Researcher: The target is 7,8-dihydroneopterin aldolase from a Gammaproteobacteria bacterium, and the site spans strands, loops and part of a helix.

Target sequence: MRIEIERLRVDATIGAYAEERLIEQTLWLDITLDYEAELATATDTFEHAVDYDALTRRLSAYVKESKFVLIETAAKRCCDFLFESFPVRSVTVVVSKPSALERAETVRAIAQKPDQ

Starting minibinder: SSEERAAAILRAAAEELRARLEADVERVREENKDSDDPAAVEREINRLYEFYNRRANLLIKAFAEPLRELSGEELEEALRERFREIIQ

Folding the sequences together gives this model.
């Protein structure tokens, strides 16, 4: 079963510049989960499903507390966090930092676990 | 020191931007509390976050530039003027 969480909004400190360490900026996270859902769908019960509400709350708190410097690190560590915290077969996290470049709308880092 | 005062001005400017964002988000939510299209309301809120995030990037650039070679009250006034221009 594949579940997609699109454009999760997280306000956090991000970036290497001294000025960036002093403020929060908005990051957008896109999350793709693959997990074994056979029992969940067969029984229509929450017990065997991934709790998306808990996932997004815990991930958002993790990103805010971590104050990552690089979006590459944020993407990788978000994958590690989700893979270790929830019963998923694989996870992909895209971290977007909009308006980071003058002539681009956004910069994205994409990480997955297991790493291929 | 001049660096400490510049950092304080940046933090205050960022707090002001955050406050304006929160006020705009609250206004949009109140104006649309009975909406039959909550996904459209969330997209509008996301556009507000993008708008103010662009302003935050402008603040970062303004404070990182050679303008910091000014000192004392000249630096503070120049930085406050830049913030006023950014929020226009």
């Amino acid at each position: 079963m594949r579940i997609e969480i699109e454009r999760l909004r997280v306000d956090a400190t991000i970036g290497a510049y001294a000025e960036e360490r002093l403020i929060e900026q908005t990051l957008w996270l896109d999350i793709t989960l693959d997990y074994e859902a056979e029992l969940a769908t067969a029984t229509d019960t929450f017990e065997h499903a991934v709790d998306y509400d808990a996932l997004t709350r815990r991930l958002s708190a993790y990103v805010k507390e971590s104050k990552f410097v690089l979006i590459e690190t944020a993407a990788k560590r978000c994958c590690d966090f989700l893979f270790e915290s929830f019963p998923v077969r694989s996870v992909t996290v895209v971290v977007s930092k909009p308006s980071a470049l003058e002539r681009a709308e956004t910069v994205r880092a994409i990480a997955q676990k297991p790493d291929q | 020191s001049s660096e400490e005062r510049a950092a304080a001005i940046l933090r205050a400017a960022a707090e002001e931007l955050r406050a304006r964002l929160e006020a705009d988000v609250e206004r949009v939510r109140e104006e649309n509390k009975d909406s039959d299209d909550p996904a459209a309301v969330e997209r509008e809120i996301n556009r507000l976050y993008e708008f103010y995030n662009r302003r935050a990037n402008l603040l970062i650039k303004a404070f990182a530039e050679p303008l910091r070679e000014l000192s004392g009250e000249e630096l503070e006034e120049a930085l406050r003027e830049r913030f006023r221009e950014i929020i226009q």

How do they meet?

Modeller: Binder helix 1 touches target Asp11, Glu19, Leu22 and Ile23, while helix 2 runs from target Arg9 and Trp28 past Thr26 and Ser99 to Glu19. These structures, and every verdict on binding, are computed rather than measured. Each mutant makes swaps in the best binder so far, the incumbent.

Researcher: What about Arg29 to Phe, Glu42 to Asp, Asn57 to Tyr and Ala64 to Val?

Modeller: Arg29 sits near target Arg9, with which Glu42 forms a salt bridge. Asn57 hydrogen-bonds to the target's Ser99 backbone, and Ala64 touches its Glu19. Predicted affinity decreases. No reliable pose emerges, but tyrosine may be too bulky to keep asparagine's bond.

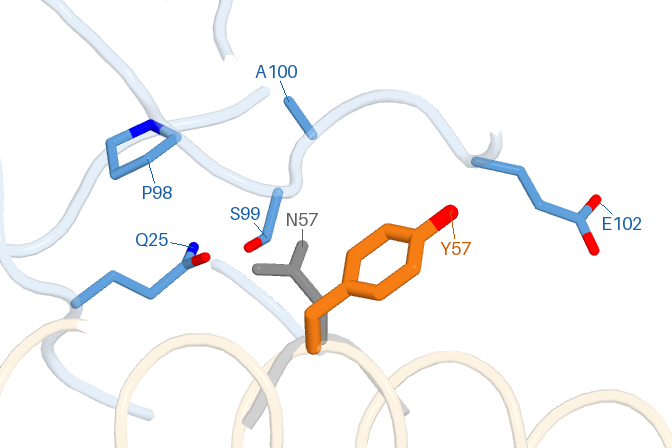
Asn57 to Tyr near target Gln25 and Ser99, with the old side chain gray, the new one orange and target residues blue. In every panel, a dashed line is a polar contact in that particular model; a bond that most other predictions lack is treated as absent in the text.

Researcher: And Ala7 to Leu, Ala14 to Phe and Phe63 to Met?

Modeller: Ala14 rests on target Ile23, while Ala7 and Phe63 graze target Leu22 and Glu19, respectively. Predicted affinity is about unchanged, so the incumbent stays. All three new residues pack against those same partners, but binder Leu10 leaves target Leu22 and binder Asn57 loses its backbone bond, perhaps cancelling any benefit.

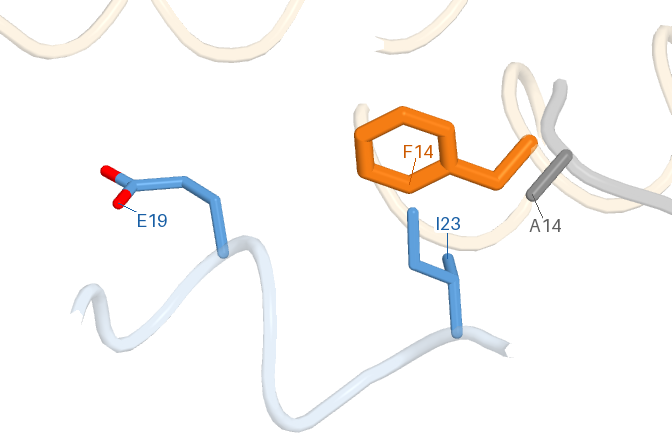
Ala14 to Phe, with target Glu19 and Ile23.

Researcher: What of Glu42 to Ala, Asn46 to Glu and Phe63 to Arg?

Modeller: Glu42 and Asn46 both bond to target Arg9, Asn46 also lies against target Trp28, and Phe63 brushes target Glu19. The result is a predicted loss. The pose is uncertain, though disturbing both partners of Arg9 could be responsible.

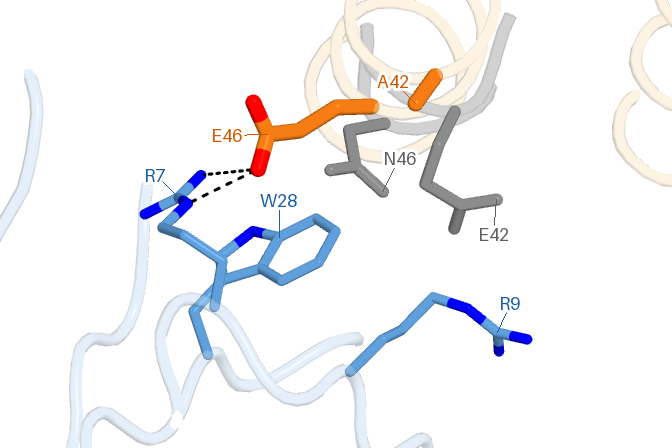
Asn46 to Glu and Glu42 to Ala, with target Arg7, Arg9 and Trp28.

Researcher: How about Arg11 to Ile, Asn53 to Gln and Leu67 to Val?

Modeller: Arg11 grazes target Leu22, Asn53 bonds to the backbone of target Thr26 and Pro98, and Leu67 has no lasting contact. Predicted affinity increases greatly, making this the incumbent. Gln53 keeps the Thr26 bond and adds packing and a hydrogen bond with target Gln25. Its extra reach is the likeliest cause, since the other two add no contacts, but the swap is not isolated.

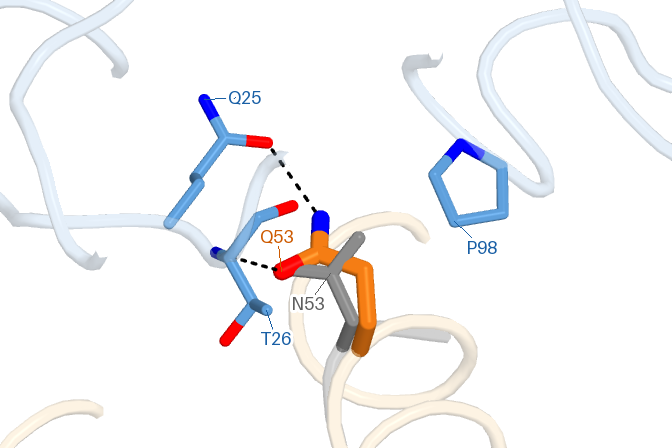
Asn53 to Gln, with target Gln25, Thr26 and Pro98.

Researcher: And Glu42 to Gln, Arg54 to Ala, Asn57 to Gln and Phe63 to Tyr?

Modeller: Glu42 pairs with target Arg9, and Phe63 skims target Glu19. Arg54 and Asn57 touch target Ser99, with Asn57 bonding to the backbone there and at Pro98. This set is predicted to strengthen binding and is kept. Gln57 bonds to the target's Gln25 and lies against its Ser99 and Ala100, Tyr63 settles on Glu19, and binder Tyr49 gains a bond to Arg9. Together these seem to outweigh losing the bonds from binder positions 42 and 46.

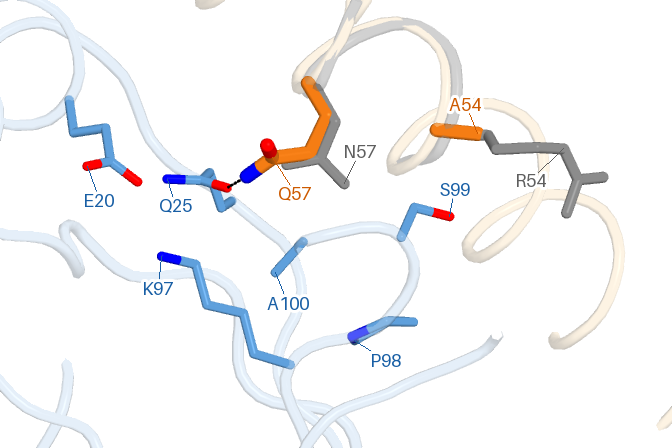
Asn57 to Gln and Arg54 to Ala, with target Gln25, Ser99 and Ala100.

Researcher: What happens with Ala7 to Leu, Asn46 to Pro and Gln53 to Val?

Modeller: Ala7 brushes target Leu22, Asn46 touches target Trp28, and Gln53 now bonds to target Gln25, Thr26 and Pro98. There is a large predicted loss, with no dependable pose. Proline probably disrupts helix 2, and valine's side chain cannot form hydrogen bonds.

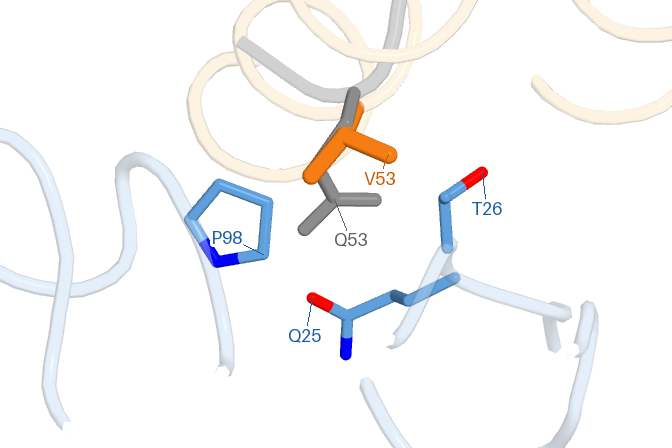
Gln53 to Val, overlaid on the incumbent's pose, with target Gln25, Thr26 and Pro98.

Researcher: And Ile11 to Leu, Gln57 to Ser and Ile60 to Gly?

Modeller: Ile11 now rests on target Leu22, Gln57 bonds to target Gln25, and Ile60 covers target Glu19, Glu20, Ile23 and Gln25. Predicted affinity decreases sharply. The binder cannot be placed reliably, but glycine presumably removes packing and loosens the helix, while serine may fall short of Gln25.

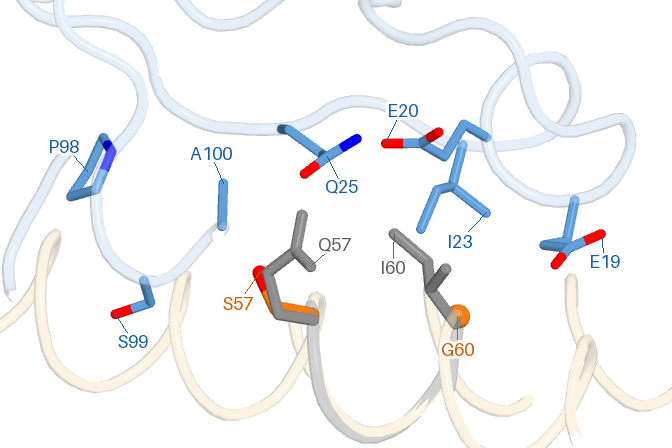
Gln57 to Ser and Ile60 to Gly, overlaid on the incumbent's pose, with target Ile23, Gln25 and Ser99.

Researcher: What about Ala19 to Arg, Glu50 to Asp and Lys61 to Arg?

Modeller: Ala19 has no regular partner, Glu50 forms a salt bridge with target Arg7 and bonds to target Trp28, and Lys61 just reaches target Glu102. A predicted gain makes this the incumbent. Asp50 preserves its predecessor's contacts and Arg19 adds none. Arg61 lies against Glu102 and bonds to the target's Ser99 backbone, so its broad guanidinium group may explain the gain.

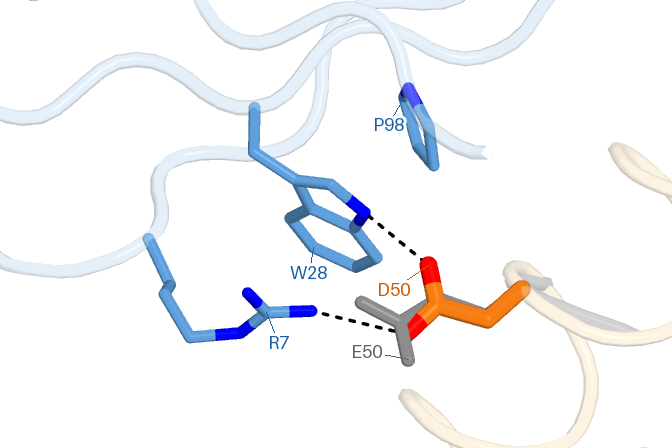
Glu50 to Asp, with target Arg7, Trp28 and Pro98.

Researcher: And Leu10 to Phe, Glu15 to Ala and Arg84 to Ser?

Modeller: Only Leu10 consistently meets the target, at Glu19, Leu22 and Ile23. The mutant is predicted to weaken binding. Phe10 misses Leu22, while binder Arg18 and Ile60 lose packing with target Asp11 and Gln25, respectively. The ring may nudge the helices out of place.

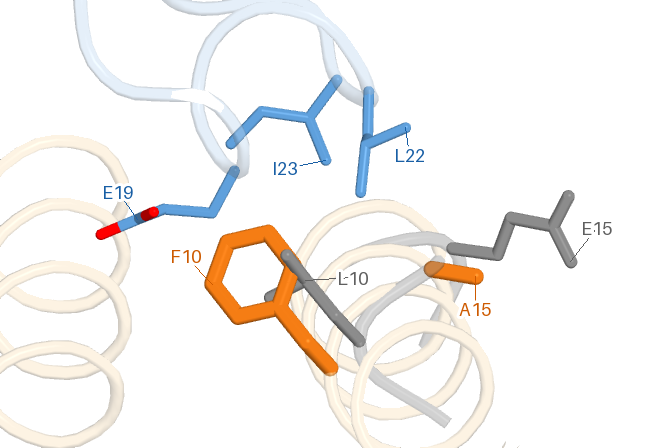
Leu10 to Phe and Glu15 to Ala, with target Glu19, Leu22 and Ile23.

Researcher: How do Asp36 to Pro, Leu58 to Lys and Leu59 to Val fare?

Modeller: Asp36 is in a loop and the leucines are in helix 2, all without persistent target contacts. The predicted loss is large. The replacements make none either, so contacts don't explain it. The leucines may support the binder's own fold.

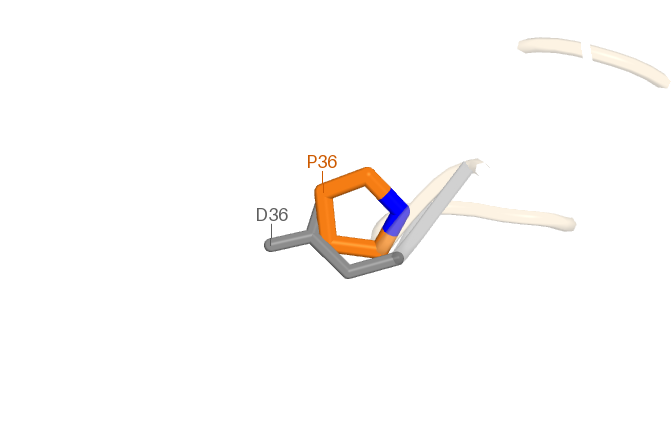
Asp36 to Pro, with no target residue near enough to show.

Researcher: What of Gln53 to Thr, Ala54 to Gln, Gln57 to Asn and Arg61 to Lys?

Modeller: Both glutamines bond to target Gln25, Ala54 grazes target Ser99, and Arg61 engages target Ser99 and Glu102. Predicted affinity decreases greatly. Thr53 touches only target Pro98, Asn57 bonds to the Ser99 backbone, Lys61 disengages, and binder Asn46 and Asp50 leave target Trp28. The shorter side chains at 53 and 57 apparently cannot reach Gln25.

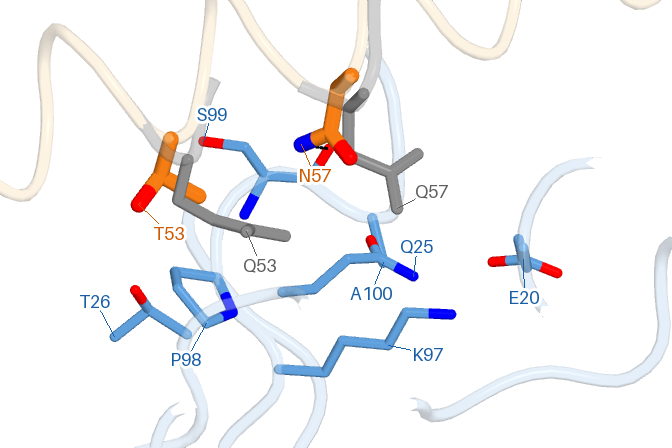
Gln57 to Asn and Gln53 to Thr, with target Gln25, Pro98 and Ser99.

Researcher: And Tyr49 to Lys, Gln57 to Asn and Arg61 to His?

Modeller: Tyr49 lies against target Arg9 and Trp28, bonding to the arginine, while Gln57 and Arg61 bond to target Gln25 and Ser99, respectively. This is predicted to weaken binding greatly. No trustworthy pose results, but lysine may repel Arg9, and the other replacements may lack reach.

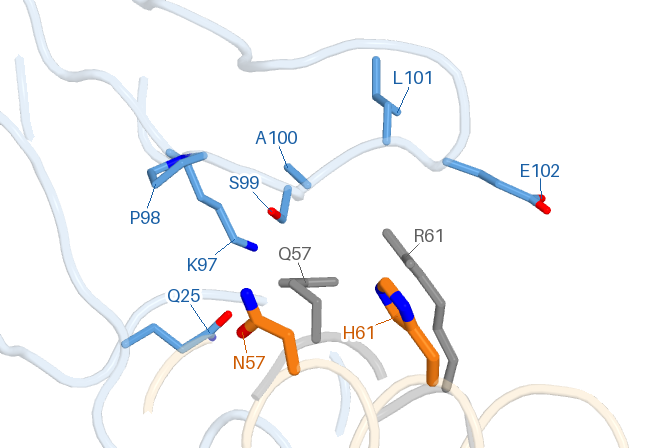
Gln57 to Asn and Arg61 to His, with target Gln25, Ser99 and Glu102.

Researcher: What if Leu10 to Phe comes with Asp34 to Gly and Ala64 to Val?

Modeller: Leu10 covers target Glu19, Leu22 and Ile23, loop residue Asp34 has no stable contact, and Ala64 skims Glu19. Predicted affinity decreases. Val64 reaches target Tyr17, but packing with target Leu22, Asp11 and Gln25 suffers as before. That repetition points to Phe10, without proving it.

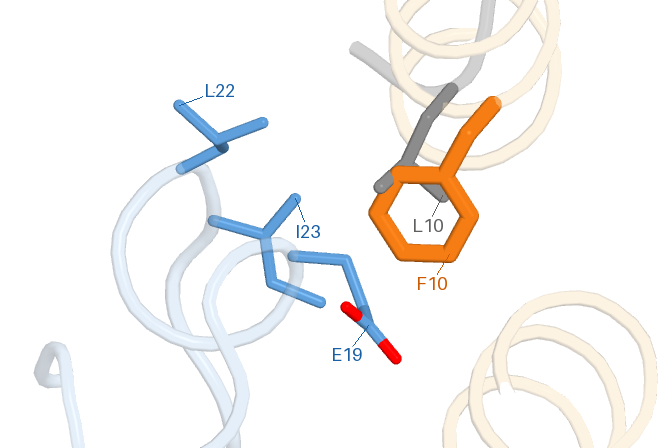
Leu10 to Phe, with target Glu19, Leu22 and Ile23.

Researcher: And Arg18 to Lys, Ala56 to Leu, Ile60 to Leu and Tyr63 to Glu?

Modeller: Arg18 forms a salt bridge with target Asp11, Ala56 brushes target Ile23, Ile60 covers the patch around it, and Tyr63 rests on target Glu19. A large predicted loss follows. Lys18 switches to target Glu24, and although Leu56 meets target Ile23 and Gln25, Leu60 gives up Glu19 and Gln25. Glu63 sits against Glu19, so repulsion may compound the altered fit.

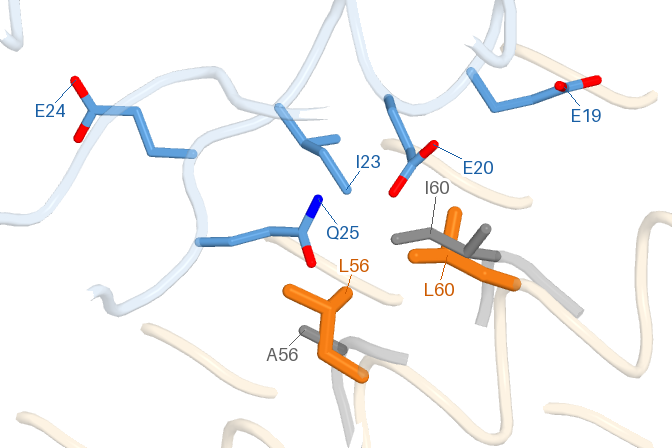
Ile60 to Leu and Ala56 to Leu, with target Glu19, Ile23 and Gln25.

Researcher: How about Tyr49 to Trp, Asp50 to Tyr and Tyr63 to Lys?

Modeller: Tyr49 and Asp50 bond to target Arg9 and Arg7, respectively, and both touch target Trp28. Tyr63 meets target Glu19. Predicted affinity decreases steeply, and the pose is unresolved. Two larger side chains may crowd Trp28, and tyrosine cannot replace the salt bridge.

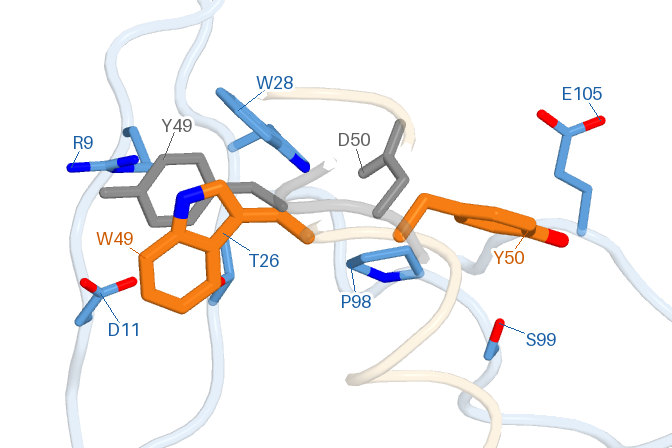
Tyr49 to Trp and Asp50 to Tyr, with target Arg9 and Trp28.

Researcher: And Ala14 to Glu, Asn46 to His and Arg61 to Gln?

Modeller: Ala14 touches target Ile23, Asn46 target Trp28, and Arg61 target Ser99 and Glu102. The swaps bring a large predicted loss, with no clear placement. Phenylalanine is tolerated at 14 in an earlier mutant, so charge beside nonpolar Ile23 may matter more than size, though either other swap could contribute.

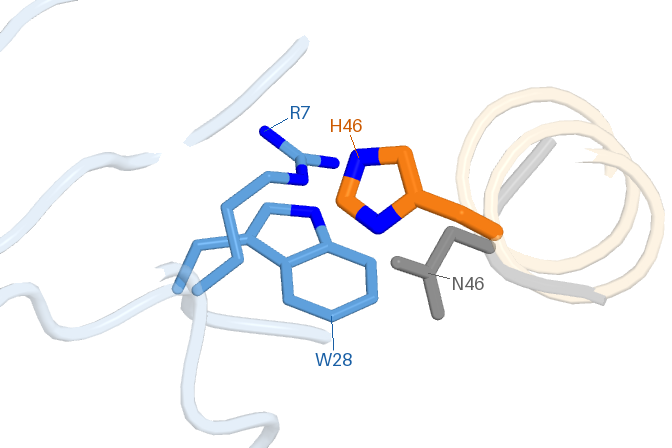
Asn46 to His, overlaid on the incumbent's pose, with target Arg7 and Trp28.

Researcher: Which design is best overall?

Modeller: The incumbent carrying Ile11, Arg19, Gln42, Asp50, Gln53, Ala54, Gln57, Arg61, Tyr63 and Val67. It shows a large predicted gain over the start, with a confidently modelled interface.

Its sequence: SSEERAAAILIAAAEELRRRLEADVERVREENKDSDDPAAVQREINRLYDFYQARAQLLIRAYAEPVRELSGEELEEALRERFREIIQ

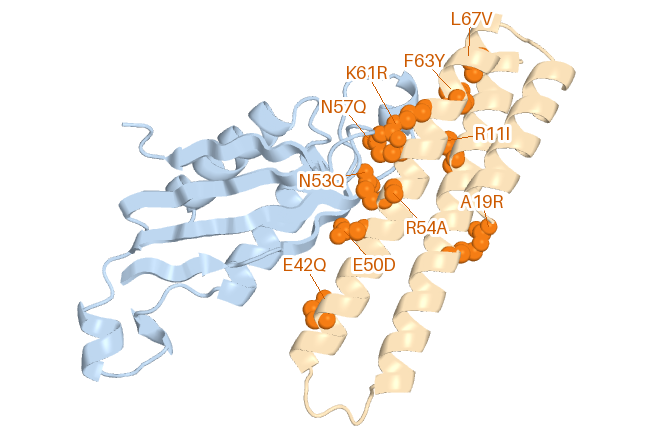
The final complex, with the target pale blue, the binder pale orange and side chains that differ from the start as orange spheres.

Researcher: What does this target want from a binder?

Modeller: The swaps come in groups, so individual preferences are inferred. On helix 2, the predictions favor long hydrogen-bonding side chains: glutamines at 53 and 57 for target Gln25, and arginine at 61 for the target's Ser99 backbone. They also favor Tyr49 and an acid at 50 facing target Arg9, Arg7 and Trp28. Nonpolar binder residues Leu10, Ile11, Ala14 and Ile60 cover the patch around target Leu22 and Ile23, with Tyr63 on target Glu19 and Arg18 paired with target Asp11.

The predictions argue against shortening 53 or 57, larger rings at 10 or 49, like charges facing target Arg9 or Glu19, and proline or glycine in helix 2. They also favor keeping binder Leu58 and Leu59, even though neither steadily touches the target.